The target was the toxin component of a RelE-family toxin-antitoxin system.

Target sequence: MEALFEAAFLKAVRKHAAIRKLVQKKVDMIIEDPVAVGEPLKGNWQGFYSCPVKRNFIIIYLYCDVCRKKGDDVVVACSDCERNQDHTIKFVLLAPHDKAYGK

Starting nanobody, numbered sequentially along its chain: QVQLQESGGGLVQPGSSLRLSCAASGFTFEKSYMHWVRQAPGKGPEWVSIIIGRRGATNYATSVKGRFSISRDNPSKTLYLQMNSLRPEDSAVYYCARGSILRYFDDDDDDAFDYRGQGTQVTVSS

Predicted complex (target, then binder):
């Protein structure tokens, strides 16, 4: 399994240094089983998966194999999609869970 | 050749609105994740917002959520940031940037965003 990281994801990890080790652990778990560890998103986020980190953060990622098989690659429209092989996971964003939005 | 050119900044009063534009060329704009990043004097860069995918999935820094809105027009290769209810702490140089791909979790890329323009100054004077 190959892992790729968007710059925004890594910058958010550095901004939130207190949870960096927990994020690394979740990244490793996602790499081992991306479909089982996270949940698929819907709506404007169709084609993406999410995985919680503590109560207050989520990891948003793509599993390129599933993205292409479901035809979501047309909607997601990654610039490097043709270069990414099967068994590739792209970590896109580390986002805070907004309780005002989530409730 | 990749070019990004920001515009639309200015000097405004608190509570005002501004709309920033970013003209892009030299790459496949519609397939690029696009960001707004801002830098106040004496501070490091602060990520503001991202827009991704053809459906326009968006996310925002907590400090601007509900006030700022990122959008794009793929035919004109233009990125926008609508800034409402501006506050003095929003004063900064604003940059648009392409996202970039790194291969390691602990990459120490001090500027992982692909900046190409000089930015546009936003000053909110109280």
């Amino acid at each position: 399994m190959e892992a790729l990281f968007e710059a925004a994801f890594l910058k958010a990890v550095r901004k939130h240094a207190a949870i960096r080790k927990l994020v690394q652990k979740k990244v490793d778990m996602i790499i081992e089983d991306p479909v089982a560890v996270g949940e698929p998103l819907k709506g404007n986020w169709q084609g993406f998966y999410s995985c919680p980190v503590k109560r207050n953060f989520i990891i948003i990622y793509l599993y390129c194999d599933v993205c292409r098989k479901k035809g979501d690659d047309v909607v997601v429209a990654c610039s490097d999609c043709e270069r990414n092989q099967d068994h590739t996971i792209k970590f896109v964003l580390l986002a805070p869970h907004d309780k005002a939005y989530g409730k | 050749q990749v070019q990004l050119q920001e515009s639309g900044g200015g000097l405004v009063q608190p509570g005002s609105s501004l709309r920033l534009s970013c003209a892009a060329s030299g790459f496949t704009f519609e397939k690029s994740y696009m960001h707004w990043v801002r830098q106040a004097p004496g501070k490091g860069p602060e990520w503001v917002s991202i827009i991704i995918g053809r459906r326009g999935a968006t996310n925002y820094a907590t400090s601007v959520k509900g006030r700022f809105s990122i959008s794009r027009d793929n035919p004109s290769k233009t990125l926008y940031l609508q800034m409402n209810s501006l506050r003095p702490e929003d004063s900064a140089v604003y940059y648009c940037a392409r996202g970039s791909i790194l291969r390691y979790f602990d990459d120490d890329d001090d500027d992982a965003f692909d900046y190409r323009g000089q930015g546009t100054q936003v000053t909110v004077s109280s």

Every structure and effect described here came from comparing computer predictions, and none was measured.

The first step made E30→R + Y104→G in the binder. E30 in CDR1 had only grazed target A77, as had Y104 in CDR3 with target F5 and L10. The pair was predicted to be harmless, and the starting design remained the current lead. Both replacements stayed peripheral, which suggested that neither original side chain contributed much.

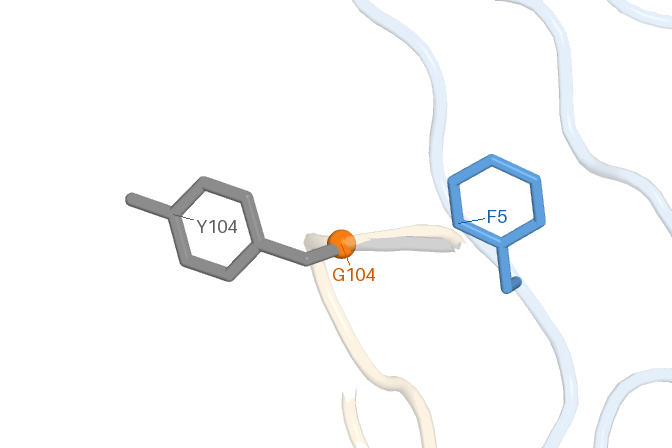
Y104→G beside target F5, with the old side chain gray, the new one orange and the target blue. Here and below, any dashes link polar atoms that lie close in one sampled model; some don't hold up in repeat predictions, and the text doesn't count them.

Next came L102→I + F113→T in CDR3. L102 had formed a backbone hydrogen bond with target F5 and leaned on L10, while F113 covered A8 and K11 on a target helix. Predicted binding was greatly diminished. The binder could not be placed reliably, so it remained unclear whether the shifted branch or the lost ring was responsible.

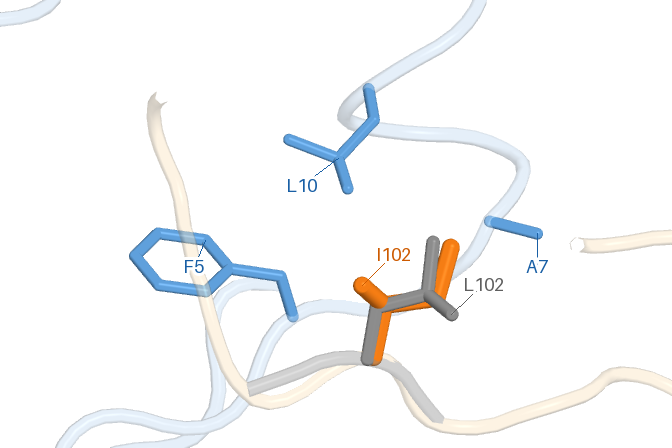
L102→I with target F5, A7 and L10.

I101→V + Y104→V shortened an isoleucine lying across target strand residues L4, E6 and K90, and replaced the peripheral tyrosine. The design ranked worse. V101 reached only L4, V104 stayed marginal, and binder F105 lost touch with target R20 and V27. Looser CDR3 packing was a plausible cause.

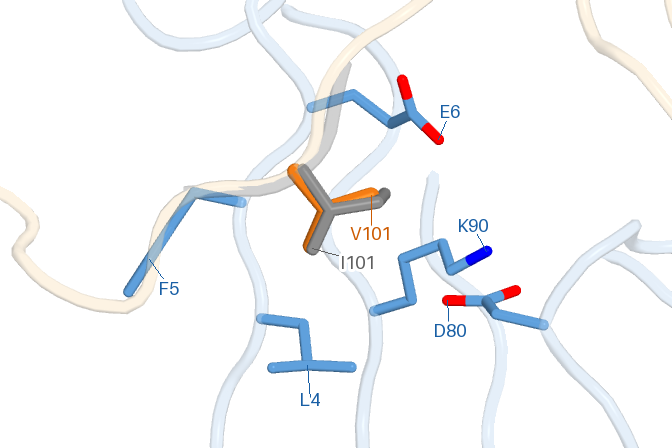
I101→V with target L4, E6 and K90.

I101→T + F113→Y put hydroxyl groups at two binder sites, one facing target L4, E6 and K90, the other A8 and K11. Predicted binding was essentially unchanged, and neither mutation was kept. T101 retained L4 and hydrogen-bonded to E6, perhaps offsetting its lost packing, while Y113 preserved the aromatic contacts.

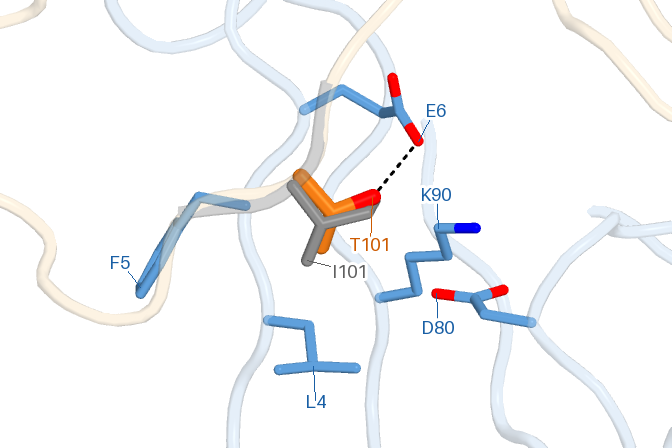
I101→T with target L4, E6 and K90.

The following step tried F105→W + A112→T in CDR3. F105 had nestled among target F5, F9, V13, R20, V23, Q24 and V27, whereas A112 merely brushed target A7. The pair was predicted to destabilize the complex. T112 remained marginal, and W105 lost R20 and V23, suggesting that the larger ring fitted this mostly hydrophobic pocket less well.

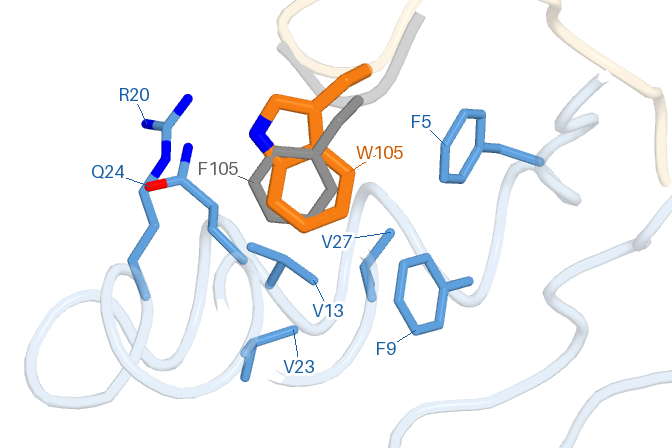
F105→W among target F5, F9, V13, R20, V23, Q24 and V27.

R54→K + D106→I altered a CDR2 arginine that rested against target V75 and A77, with a backbone bond to V75, and a CDR3 aspartate just within reach of target R20. This variant ranked worse. Its placement was too uncertain for contacts to explain why.

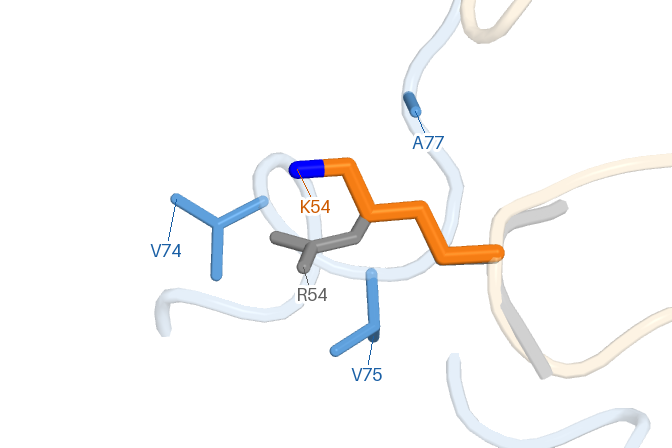
R54→K near target V74, V75 and A77.

I101→V + L102→Y changed neighboring binder residues, the first touching target L4, E6 and K90, the second F5 and L10. The design ranked about level with the current lead and was not adopted. V101 again held only L4, but Y102 added target A7, and binder D110 gained a salt bridge to target R14. These gains may have balanced the smaller valine.

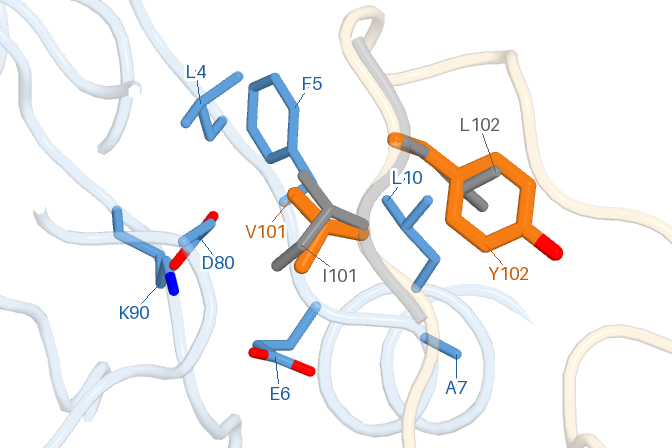
I101→V + L102→Y with target L4, F5, E6, A7 and L10.

K31→M + R54→Y removed two positive charges. K31 in CDR1 had lain against target A77 and S79, and binder R54 against target V75 and A77. The result was a poorer predicted binder. Both positions kept their backbone bonds, but Y54 lost A77, a small difference that did not clearly explain the decline.

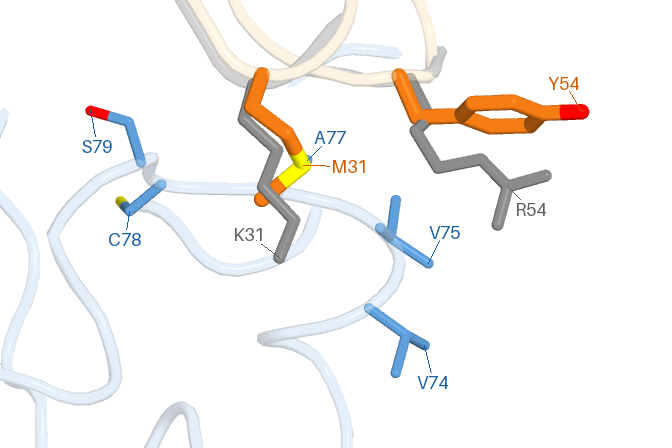
K31→M + R54→Y with target V75, A77 and S79.

In CDR2, I52→F + R54→K enlarged the residue touching target W45 and F48 and replaced the arginine beside target V75 and A77. The pair was predicted to boost binding, and this design became the current lead. F52 kept both aromatic partners and reached target V92, while K54 retained only its backbone bond. Binder Y33 and H35 gained hydrogen bonds to target A77 and E6, respectively, although CDR1 lost some packing. The new ring probably filled the hydrophobic patch better, but its effect was not tested alone.

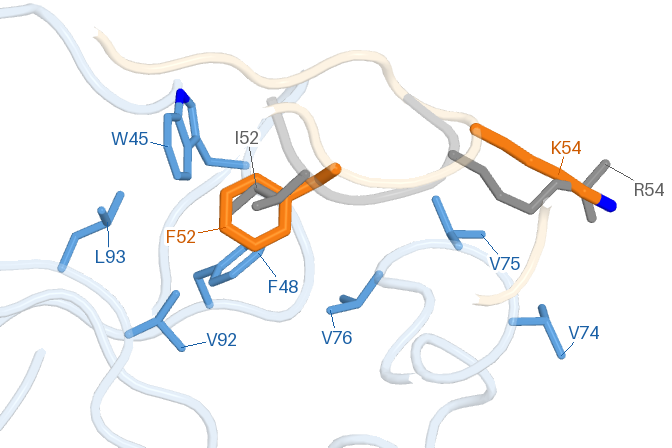
I52→F + R54→K with target W45, F48, V75 and V92.

On this background, E30→D + I101→V trimmed the glutamate near target A77 and the isoleucine over target L4, E6 and K90. The combination was predicted to be harmful. Both residues kept their neighbors, yet binder H35 and S100 lost hydrogen bonds to target E6, as did binder G53 to target V76. The binder may have shifted subtly in its seat.

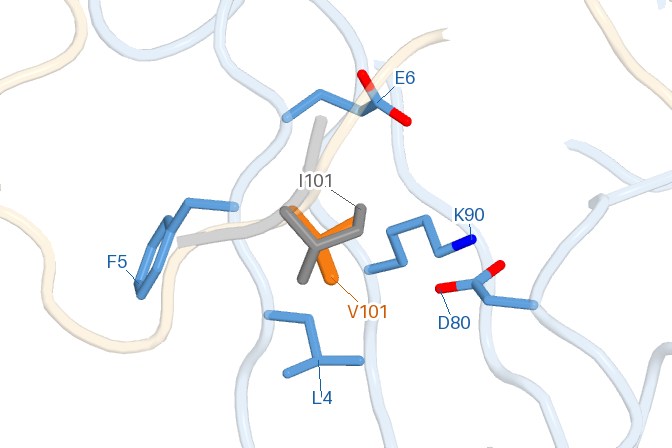
I101→V beside target L4, F5, E6 and K90.

I101→V + L102→G shortened the same isoleucine and removed a leucine side chain that by then covered target A7 and L10. Predicted binding diminished. V101 kept its partners and added target F5, but G102 offered only the backbone bond to F5. Losing hydrophobic cover on the helix was a likely cost.

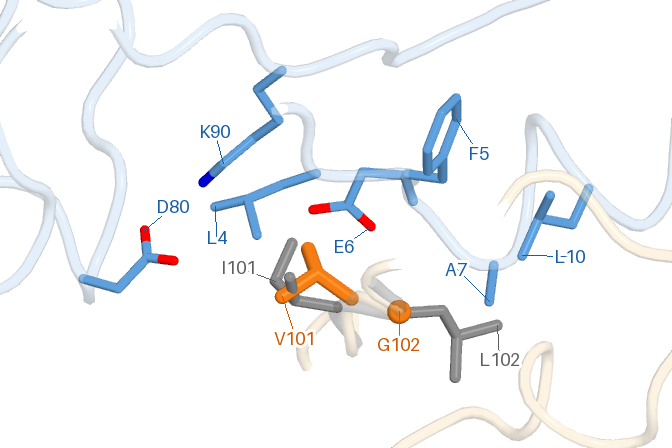
I101→V + L102→G with target L4, F5, A7 and L10.

G99→F + D106→L introduced hydrophobic side chains at CDR3 positions that had scarcely met target E6 and R20, respectively. The variant ranked far worse, and no dependable arrangement of the complex emerged. Crowding at the former glycine or loss of the aspartate could have disturbed the loop.

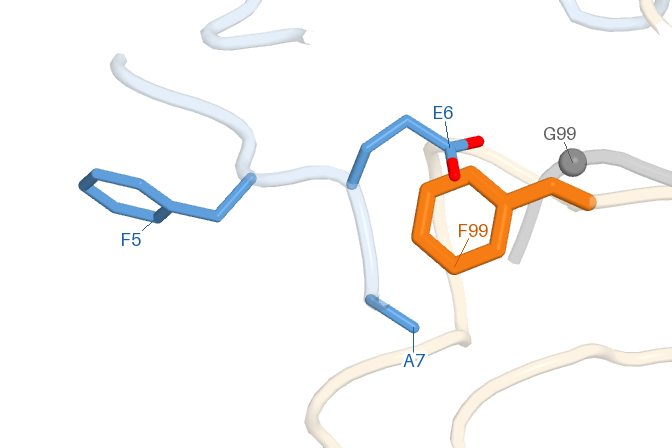
G99→F laid onto the earlier design's pose, near target F5, E6 and A7.

Next was N59→W + D108→Y. N59 in CDR2 had touched target L93 and hydrogen-bonded to target Y101, while D108 in CDR3 formed a salt bridge with target R14. The mutations were predicted to destabilize the complex. W59 spread over target W45, I60, L93 and A95 but lost the hydrogen bond, and Y108 met R14 with a hydrogen bond and packing. CDR1 contacts also rearranged. The added bulk apparently did not repay the polar interactions given up.

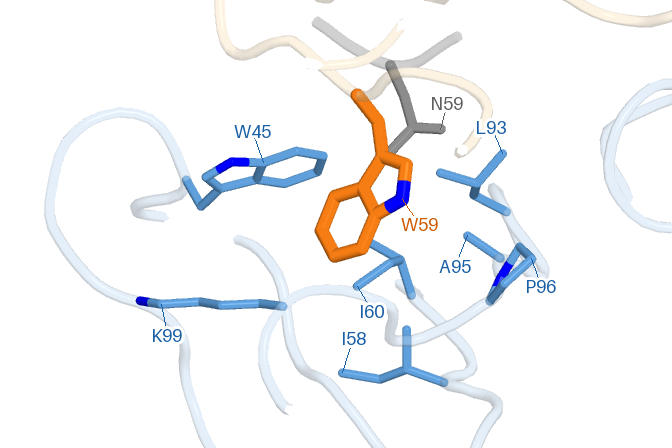
N59→W with target W45, I60, L93 and A95.

S32→R + L102→I replaced a CDR1 serine on the fringe of target A77 and S79, along with the leucine contacting target F5, A7 and L10. This was a poorer predicted binder. R32 reached S79 and I102 kept its partners, but backbone bonds from binder K31 to target S79 and binder S100 to target A7 disappeared, hinting that both loops had been displaced.

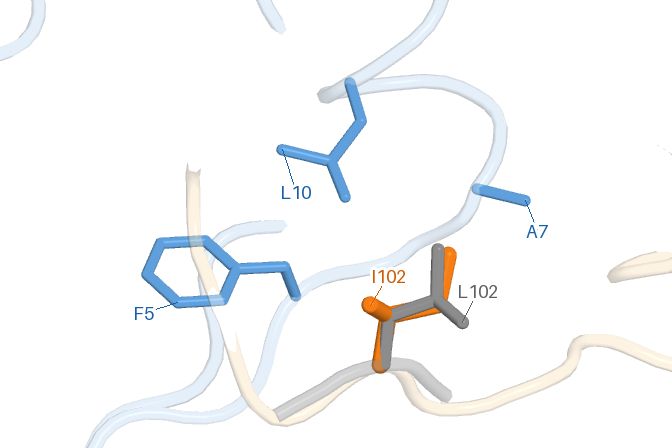
L102→I beside target F5, A7 and L10.

E30→D + R103→K preserved both charges. Binder E30 had skimmed target A77, and R103 in CDR3 had formed a salt bridge with target E2. The pair was predicted to be helpful and was carried into the current lead. D30 remained peripheral, and K103 gave up the bridge, only brushing target A3, L4 and F5. The contacts did not explain the gain.

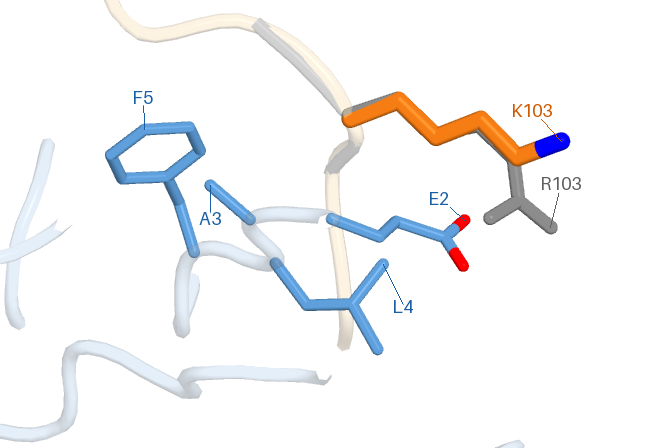
R103→K with target E2, A3, L4 and F5.

R55→G + S100→G removed two side chains. R55 in CDR2 had rested on target N44 and V75, while S100 in CDR3 made backbone hydrogen bonds with target E6 and A7. The mutations were predicted to stabilize the complex, and both joined the current lead. G55 had no lasting contact, and G100 kept its bonds. Binder F52, K54 and D109 gained packing against target V76, V75 and A7, respectively, so the glycines may have let their loops settle closer.

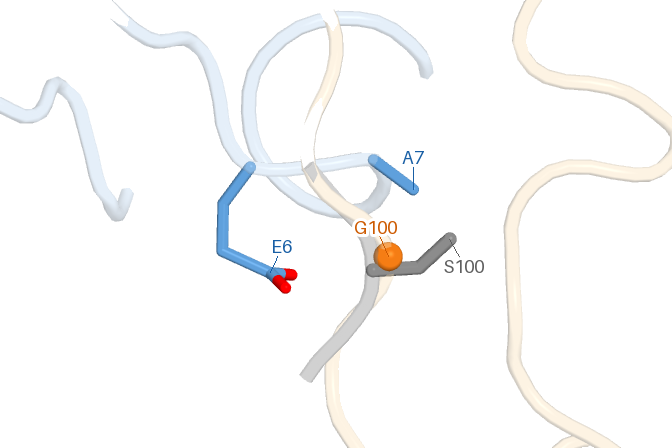
S100→G beside target E6 and A7.

G100→S + K103→Y restored serine at the position bonded to target E6 and A7 and replaced the lysine hovering near target A3, L4 and F5. Predicted binding fell sharply. S100 kept the bonds and Y103 met L4, but binder F52, G53 and D109 lost contacts with target V76, V75 and A7, respectively. The closer fit seemed partly undone, though either mutation could have been responsible.

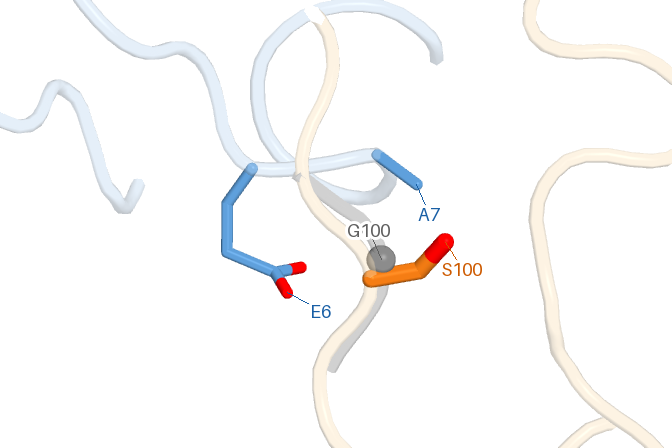
G100→S beside target E6 and A7.

Y33→I + I50→V followed. Y33 in CDR1 had hydrogen-bonded to target E6, lain against E6 and C78, and paired its backbone with A77; I50 in CDR2 touched target L93. The design was a much poorer predicted binder. V50 still met L93, but I33 kept only its packing against E6, and binder H35 also lost its bond to that glutamate. Disruption of the network around the tyrosine was the likelier cause.

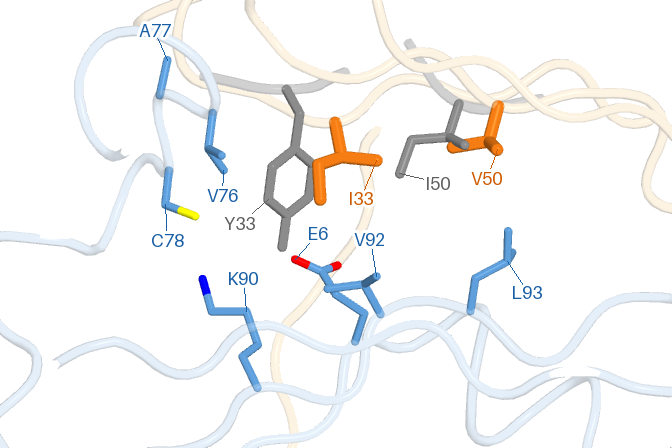
Y33→I + I50→V with target E6, A77, C78 and L93.

D106→E + F113→Q lengthened the aspartate near target R20 and put an amide in place of the ring covering target A7 and A8. The pair was predicted to be very harmful, leaving no trustworthy placement to inspect. Lost aromatic packing may have mattered, but so might the change at binder D106.

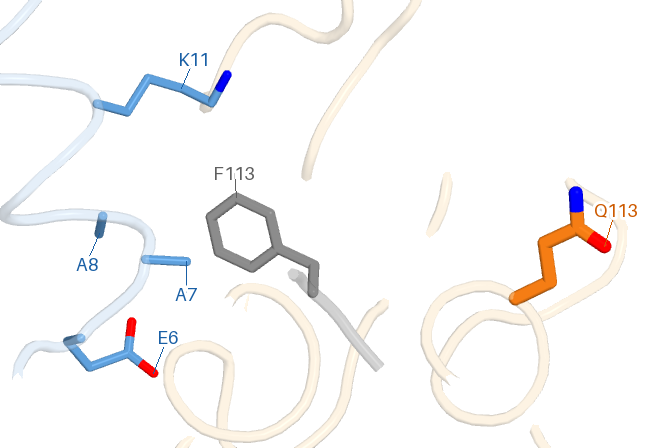
F113→Q laid onto the earlier design's pose, near target A7, A8 and K11.

The best design carried E30→D + I52→F + R54→K + R55→G + S100→G + R103→K. It ranked far better than the start, and its interface was predicted with confidence.

Final sequence: QVQLQESGGGLVQPGSSLRLSCAASGFTFDKSYMHWVRQAPGKGPEWVSIIFGKGGATNYATSVKGRFSISRDNPSKTLYLQMNSLRPEDSAVYYCARGGILKYFDDDDDDAFDYRGQGTQVTVSS

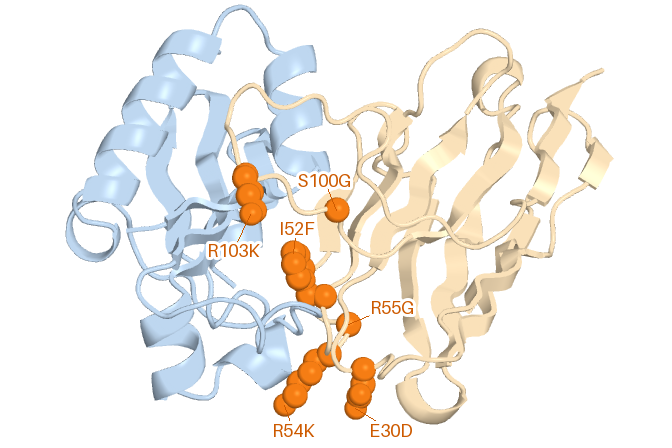
The final complex, with the target pale blue, the binder pale orange and side chains differing from the start as orange spheres.

Overall, the predictions favored well-fitted hydrophobic side chains in two regions. In CDR3, F105 filled the pocket around target F9, V13 and V23, I101 lay across target L4, E6 and K90, and L102 and F113 covered the helix around target A7. In CDR2, F52 met target W45, F48, V76 and V92. Polar contacts complemented this packing: binder Y33 and H35 bonded to target E6, binder N59 to target Y101, and the binder's acidic D108, D109 and D110 paired with the basic patch at target K11 and R14. Backbone bonds anchored the loops to target F5, A7 and the stretch from V75 to S79, and glycines at binder positions 55 and 100 were favored together.

The predictions disfavored designs with tryptophan at binder position 59 or 105, isoleucine or glycine at 102, phenylalanine at 99, or no aromatic ring at 33 or 113. Valine at 101 never accompanied an improvement, and every design that replaced D106 lost reliable placement. Because all mutations came in pairs, these preferences remained inferences, pointing toward snug packing that left the hydrogen bonds around target E6 and the backbone pairing intact.